Client: The target is a DUF4261 domain-containing protein from Cardiobacterium, possibly just one domain of it: MFNVNGLLCSVALMPALVPGGEAERVALNAAFHYFRWDAVGAARQHQAHLLVAVLPLGDGAPSTIEVMSLYSKLVCTCLADDNTLGVYTSGTIFAPAFYRDACNALRHGALPVMAWIFIGMHHLLNEDGSNAYTIGLEQFNKMELEILASRHEPNELFTFLCSICDYLIANDITLRDGETIGFSEDEKLAITRSPRVAGVAEETLKIAY

My starting design is a 64-residue minibinder: MKSLDKLEEKLKKLKPSSKEYLRIMIYVLMVMTSYHQGEITEEEAEEILKEFLEEVEEEEEERR

Co-folded model of the target and the binder:
Amino acid sequence: MFNVNGLLCSVALMPALVPGGEAERVALNAAFHYFRWDAVGAARQHQAHLLVAVLPLGDGAPSTIEVMSLYSKLVCTCLADDNTLGVYTSGTIFAPAFYRDACNALRHGALPVMAWIFIGMHHLLNEDGSNAYTIGLEQFNKMELEILASRHEPNELFTFLCSICDYLIANDITLRDGETIGFSEDEKLAITRSPRVAGVAEETLKIAY
Amino acid sequence: MKSLDKLEEKLKKLKPSSKEYLRIMIYVLMVMTSYHQGEITEEEAEEILKEFLEEVEEEEEERR
């Protein structure tokens, strides 16, 4: 255990499974980093894990961005070992290479949104459209988001949610029921608070995208 | 799945920063997640991916 500018850092080998079957459970939602990587198989085959923790000390603690940035740098250092099977974090499991690539944003002073915020997407079989939701905005003291039955192409929907998350985190913005959001003068998308439909949080903010 | 294999081959030839790469990657991952969660069958996933592959190939022809 060591201190970095008021942050307690720990990397510990746990010669046991990730508790409670959590890695196995969330592997089913490994959509955006799960192309030809067997997330479920990796979760079922692991025999040990590294516990990486970054904890603020005292009242003058660094921002959540600083905490998460150091966390991601520590994780990427651990991933230099070719024996790593995956990264269980942010409500999902990442392929090691995907996590490292996403975290390259930190080298350029940008936020690694894809590593910090999981964006789940579901295809709607009986309707044209897709549902999308976030997991991870609560780490930044913000409500999770949902977009329901969007007629946008899935890649546009994904990119839009990434951009929204980046905007909220970078500028520390809290969206509220009844507000609008958009990236242009012509884009004023309604925000509505209601119980979840696709995600996992009890209530979410819906963006009419 | 035959359509998944073909889509994977297309991804290998694309730059990861391209719009085409992102479109294919996200669509495939969305369908495969639905399949792995039991929301659709393997046959349904293949049919959806086959239709998507046809769209991708049609768009490629339009760009030439």
């Amino acid at each position: 255990m060591f201190n970095v500018n008021g942050l307690l850092c720990s990397v510990a080998l746990m010669p046991a499974l990730v508790p409670g079957g959590e890695a196995e459970r969330v592997a089913l939602n490994a959509a955006f980093h799960y192309f030809r990587w067997d997330a479920v198989g990796a979760a079922r085959q692991h025999q040990a894990h590294l516990l990486v923790a970054v904890l603020p000390l005292g009242d003058g603690a660094p921002s959540t961005i600083e905490v998460m940035s150091l966390y991601s740098k520590l994780v990427c250092t651990c991933l230099a070992d070719d024996n790593t099977l995956g990264v269980y974090t942010s409500g999902t499991i990442f392929a090691p290479a995907f996590y490292r690539d996403a975290c390259n944003a930190l080298r350029h002073g940008a936020l690694p949104v894809m590593a910090w915020i999981f964006i789940g997407m579901h295809h709607l079989l009986n309707e044209d459209g897709s549902n999308a939701y976030t997991i991870g905005l609560e780490q930044f003291n913000k409500m999770e988001l949902e977009i329901l039955a969007s007629r946008h192409e899935p890649n546009e929907l994904f990119t839009f949610l990434c951009s929204i998350c980046d905007y909220l985190i970078a500028n520390d913005i809290t969206l509220r029921d009844g507000e609008t959001i958009g990236f242009s003068e012509d884009e004023k998308l309604a925000i509505t608070r209601s119980p979840r439909v696709a995600g996992v949080a009890e209530e979410t903010l819906k963006i009419a995208y | 799945m035959k359509s998944l294999d073909k889509l994977e081959e297309k991804l290998k030839k694309l730059k990861p920063s391209s719009k085409e790469y992102l479109r294919i990657m996200i669509y495939v991952l969305m369908v495969m997640t639905s399949y792995h969660q039991g929301e659709i069958t393997e046959e349904e996933a293949e049919e959806i991916l086959k239709e998507f592959l046809e769209e991708v190939e049609e768009e490629e022809e339009e760009r030439r």

How does it sit?

Consultant: It has no reliable predicted placement on the target. All structures and binding changes here are computed, not measured.

Client: What's the binding verdict on Leu4Val, in the binder's first helix, where no contacts can be assigned yet?

Consultant: Indifferent: no real change is predicted. The variant still finds no settled position, so the starting design stays.

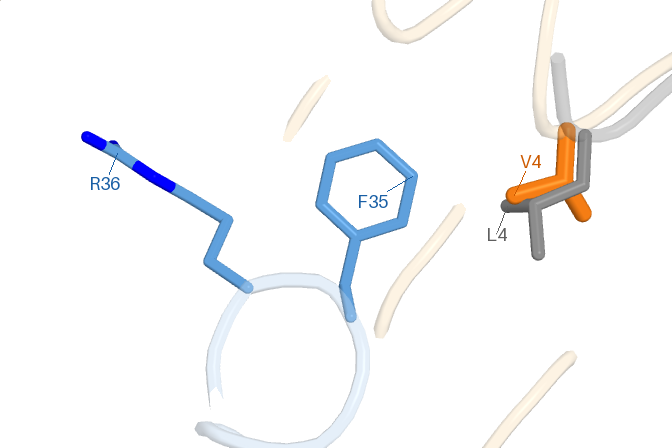
Leu4Val near target Phe35 and Arg36, with the old side chain gray, the new one orange and target residues blue. Here and below, any dashes link polar atoms that lie close in one sampled model; the description keeps to bonds found in a majority of the models.

Client: Does Glu8Val+Leu29Tyr strengthen or weaken the complex? These sit in the first and second helices, also without known contacts.

Consultant: It strengthens the predicted complex greatly and becomes the best design so far. The binder now docks, with Val8 against target Tyr34. Binder Tyr29 packs against target Asn29, Ala30, Ala31 and Met121, and hydrogen-bonds to the backbone of Ile119. A ring tipped with a hydroxyl could anchor the helix, though this variant cannot separate the two mutations.

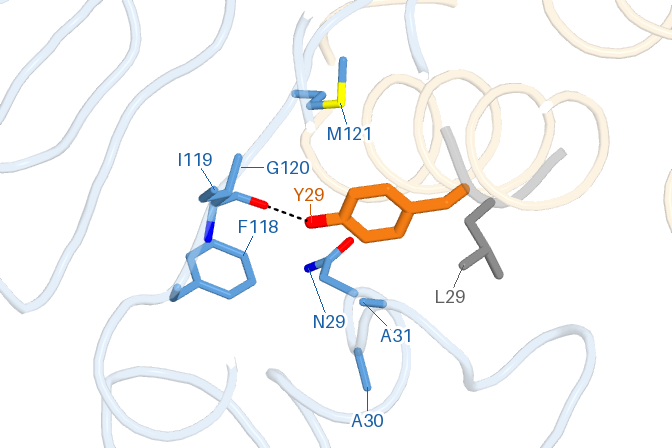
Leu29Tyr with target Asn29 to Ala31 and Phe118 to Met121.

Client: In the second helix, Ile26 lies against target Met121, Pro154, Asn155 and Phe158. True or false: Ile26Asn changes binding very little.

Consultant: False; predicted binding deteriorates sharply. Asn26 keeps those neighbors and hydrogen-bonds to Asn155, but the binder shifts, giving up contacts with target Phe32, Tyr34 and Phe35 while making others. The new bond probably cannot repay putting an amide in a largely hydrophobic patch.

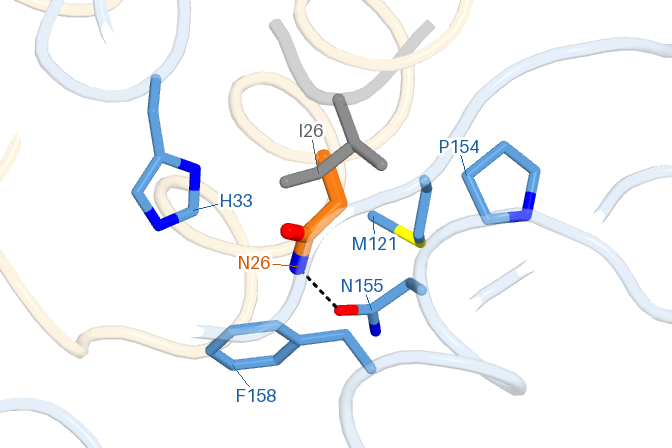
Ile26Asn with target Met121, Pro154, Asn155 and Phe158.

Client: Nearby, Arg23 rests on target Asn155 and Tyr27 on Pro154. What's the verdict on Arg23Phe+Tyr27Ile?

Consultant: Unfavorable: much weaker predicted binding, with no dependable placement left. Aromatic rings pack well on proline, so losing Tyr27 may matter, but either mutation could be responsible.

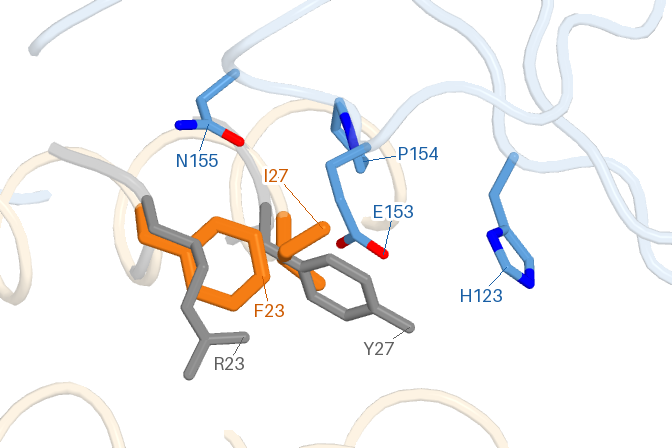
Arg23Phe+Tyr27Ile laid onto the earlier design's pose, with target His123, Glu153, Pro154 and Asn155.

Client: Does Arg23Asn+Ile40Met strengthen or weaken it? Arg23 meets target Asn155, and Ile40, in a binder loop, touches Leu125.

Consultant: It weakens it in the prediction. Asn23 still meets Asn155, and Met40 reaches target His123 as well as Leu125. Target His122 trades binder Glu39 for Gln37. These contacts don't explain the decline.

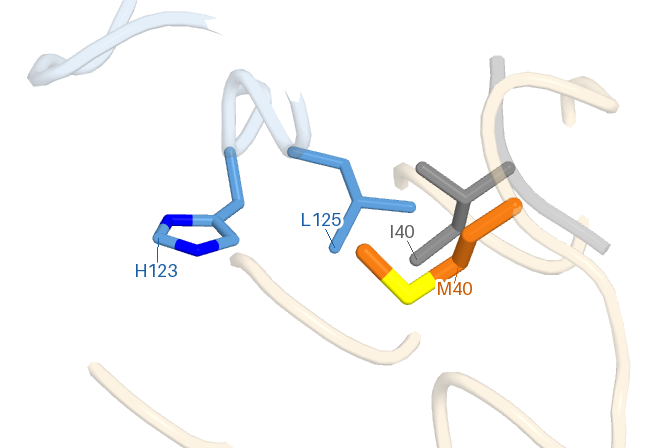
Ile40Met with target His123 and Leu125.

Client: In that loop, Glu39 leans on target His122. True or false: Glu39Leu makes little difference.

Consultant: False; predicted binding improves, making this the best design so far. Leu39 also sits on His122, and plausibly covers the ring without the cost of partly burying a charge. Elsewhere, target Phe35 exchanges binder Lys12 and Ile24 for Val8 and Leu11, and Lys12 leaves target Tyr34.

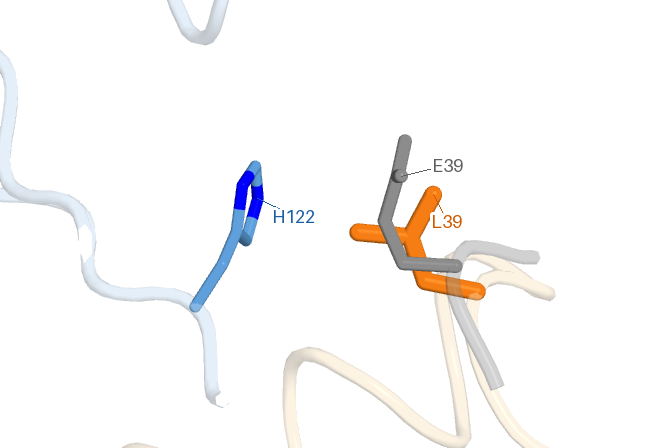
Glu39Leu with target His122.

Client: Binder Tyr29 now packs on target Ala31 and Met121 and bonds to the Ile119 backbone. What's the verdict on Tyr29Gln?

Consultant: Unfavorable: weaker binding is expected. Gln29 only grazes target Asn29. Binder Thr33 also loses its packing on that residue and its hydrogen bond to the Met121 backbone. The ring seems to support neighboring contacts as well as its own.

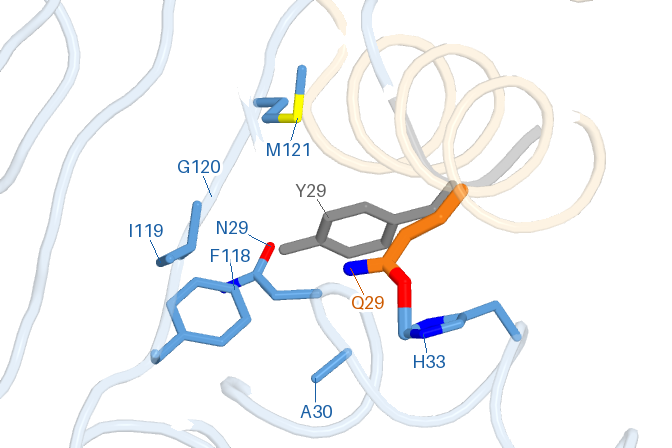
Tyr29Gln with target Asn29, Ala30, His33 and Phe118 to Met121.

Client: Loop residue Leu14 brushes target Arg36, and Ser34, in the second helix, hydrogen-bonds to the backbone of target His123. Does Leu14Tyr+Ser34Asn strengthen or weaken the complex?

Consultant: It weakens the modelled complex considerably. Tyr14 finds no lasting contact. Asn34 bonds to the backbone of both Met121 and His123, but Thr33 loses its hold on target Met121 and Asn29, and binder Met25 leaves Phe32. Asparagine may displace its neighbor from the target strand, though Tyr14 could share the blame.

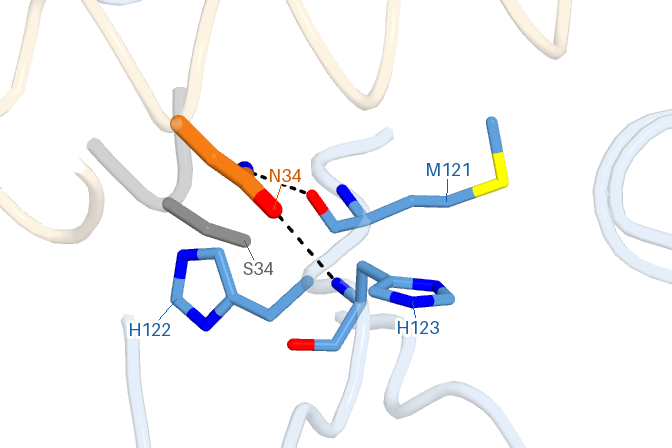
Ser34Asn with target Met121, His122 and His123.

Client: In the second helix, Leu22 skims target Asn155 and Thr159, while Tyr29 holds Ala31, Met121 and the Ile119 backbone. True or false: Leu22Ile+Tyr29Leu changes little.

Consultant: False; predicted binding falls steeply, and the docking becomes uncertain. The undocked starting design also had Leu29, suggesting that hydrophobicity alone is insufficient there, although Ile22 may contribute.

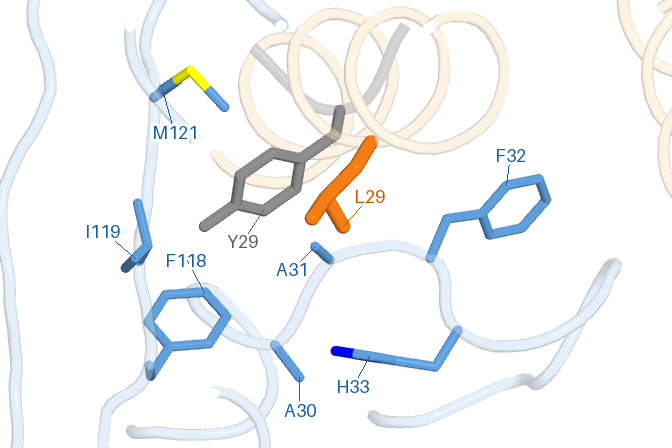
Tyr29Leu with target Ala30 to His33, Phe118, Ile119 and Met121.

Client: Val8 touches target Phe35, and Ser34 bonds to the His123 backbone. What's the verdict on Val8Glu+Ser34Thr?

Consultant: Favorable: stronger predicted binding, so this becomes the best design so far. The restored Glu8 has no consistent contact here, so Val8 is dispensable and Tyr29 probably drove the earlier gain. Thr34 keeps the backbone bond, and its methyl may steady the hydroxyl, but neither mutation is tested alone.

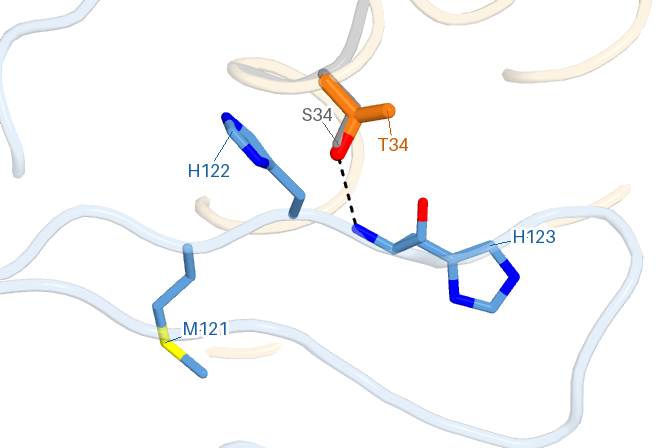
Ser34Thr with target Met121, His122 and His123.

Client: Does Tyr29Arg strengthen or weaken the complex? The tyrosine still engages target Ala31, Met121 and the Ile119 backbone.

Consultant: It weakens it, as computed. Arg29 preserves the Ile119 bond but packs on target His33 instead of Ala31 and Met121. Taken with glutamine and leucine, this suggests the site wants both ring packing and a hydrogen-bond donor.

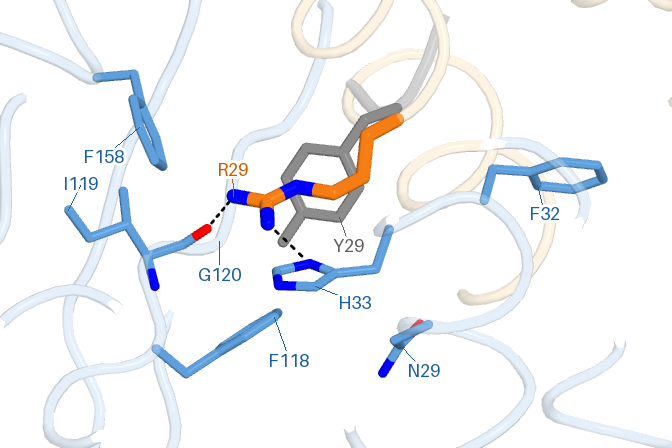
Tyr29Arg with target Asn29, Phe32, His33, Phe118 to Gly120 and Phe158.

Client: Tyr21, in the second helix, has no persistent target contact, and Thr34 bonds to the His123 backbone. True or false: Tyr21Leu+Thr34Val changes little.

Consultant: False; predicted binding is far poorer, and the binder has no clear placement. Valine resembles threonine in shape but lacks the hydroxyl for that bond. That is a plausible cause, though Tyr21 might matter for the binder's own fold.

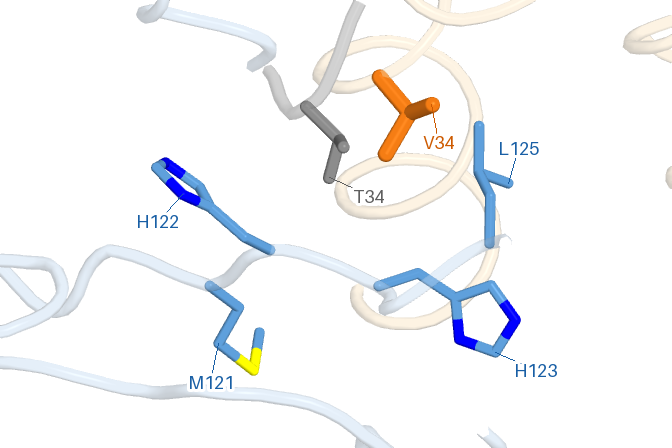
Thr34Val with target Met121, His122, His123 and Leu125.

Client: Leu4 stays clear of the target, and Leu22 now rests on target Asn155. What's the verdict on Leu4Ser+Leu22Phe?

Consultant: Favorable: binding is predicted to be stronger, and this is now the best design so far. Ser4 makes no stable contact, while Phe22 reaches target Phe158 as well as Asn155. Packing between aromatic rings is the likelier explanation, though the mutations come together.

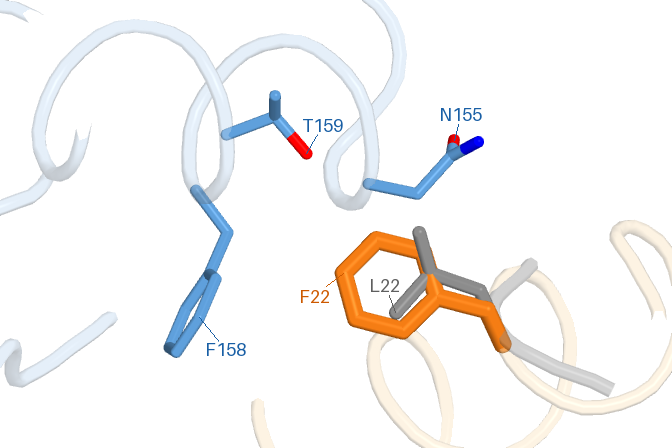
Leu22Phe with target Asn155, Phe158 and Thr159.

Client: With Phe22 on target Asn155 and Phe158, and second-helix His36 on target Leu28, does Phe22Tyr+His36Arg strengthen or weaken the complex?

Consultant: It weakens the predicted complex substantially. Tyr22 keeps its packing and adds a hydrogen bond to target Thr159, and Arg36 still touches Leu28. However, binder Thr33 loses its bond to the Met121 backbone. Either mutation might nudge the helix away from that strand.

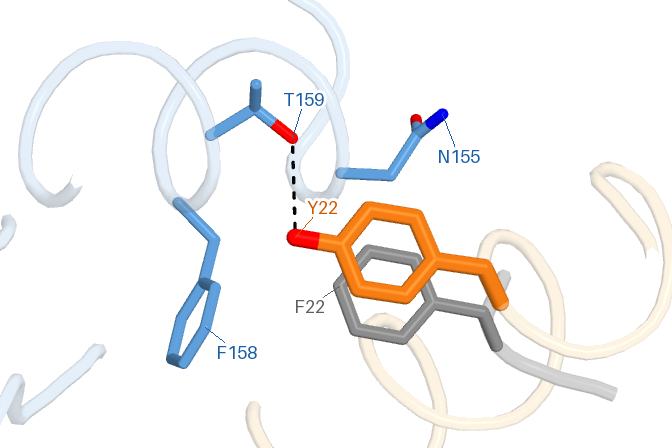
Phe22Tyr with target Asn155, Phe158 and Thr159.

Client: Mid-helix, binder Met30 contacts target Met121, His122, His123 and Pro154. Thr33 packs on target Asn29 and bonds to the Met121 backbone. True or false: Met30Leu+Thr33Leu changes little.

Consultant: False; predicted binding drops heavily, and no convincing docking remains. Leucine lacks both methionine's flexible reach and threonine's hydroxyl, and either loss could be the cause.

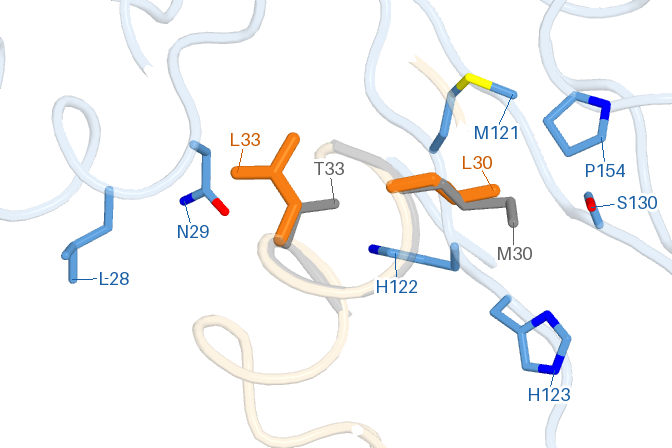
Met30Leu+Thr33Leu laid onto the earlier design's pose, with target Leu28, Asn29, Met121 to His123, Ser130 and Pro154.

Client: Which design comes out best overall?

Consultant: The one carrying Leu4Ser+Leu22Phe+Leu29Tyr+Ser34Thr+Glu39Leu. It has a confidently modelled interface and far stronger predicted binding than the start: MKSSDKLEEKLKKLKPSSKEYFRIMIYVYMVMTTYHQGLITEEEAEEILKEFLEEVEEEEEERR

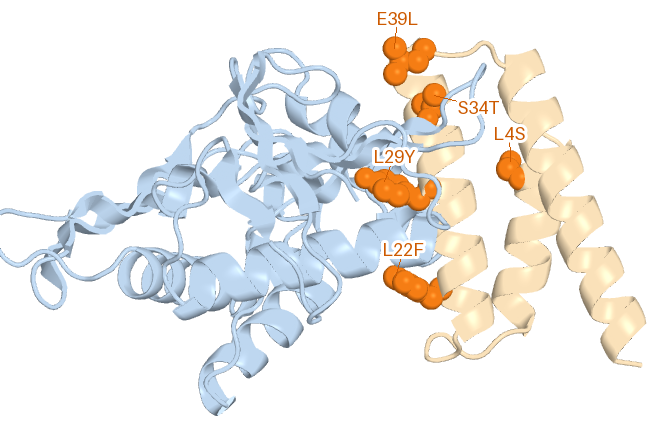
The whole final complex, with the target pale blue, the binder pale orange and side chains differing from the start as orange spheres.

Client: So what does this target want from a binder?

Consultant: The predictions favor an interface carried by the second helix, combining hydrophobic packing with hydrogen bonds to the target's strand backbone. Binder position 29 prefers tyrosine, which packs on target Ala31 and Met121 while bonding to Ile119. Position 26 prefers a nonpolar side chain like isoleucine, and position 39 prefers leucine to glutamate against target His122.

Paired mutations give less certain support for small hydroxyl-bearing residues at 33 and 34, facing the Met121 and His123 backbone, for phenylalanine at 22 beside target Phe158, and for keeping Tyr27 and Met30 against Pro154. Binder Leu11, Met25 and Val28 also cover target Phe35, though none is varied.

Avoid replacing Tyr29, putting a polar group at 26 or removing the hydroxyls at 33 and 34. Be wary, too, of adding a hydrogen bond at the expense of established contacts: the variants with Asn26, Asn34 and Tyr22 each gain one, yet are predicted to bind much more weakly.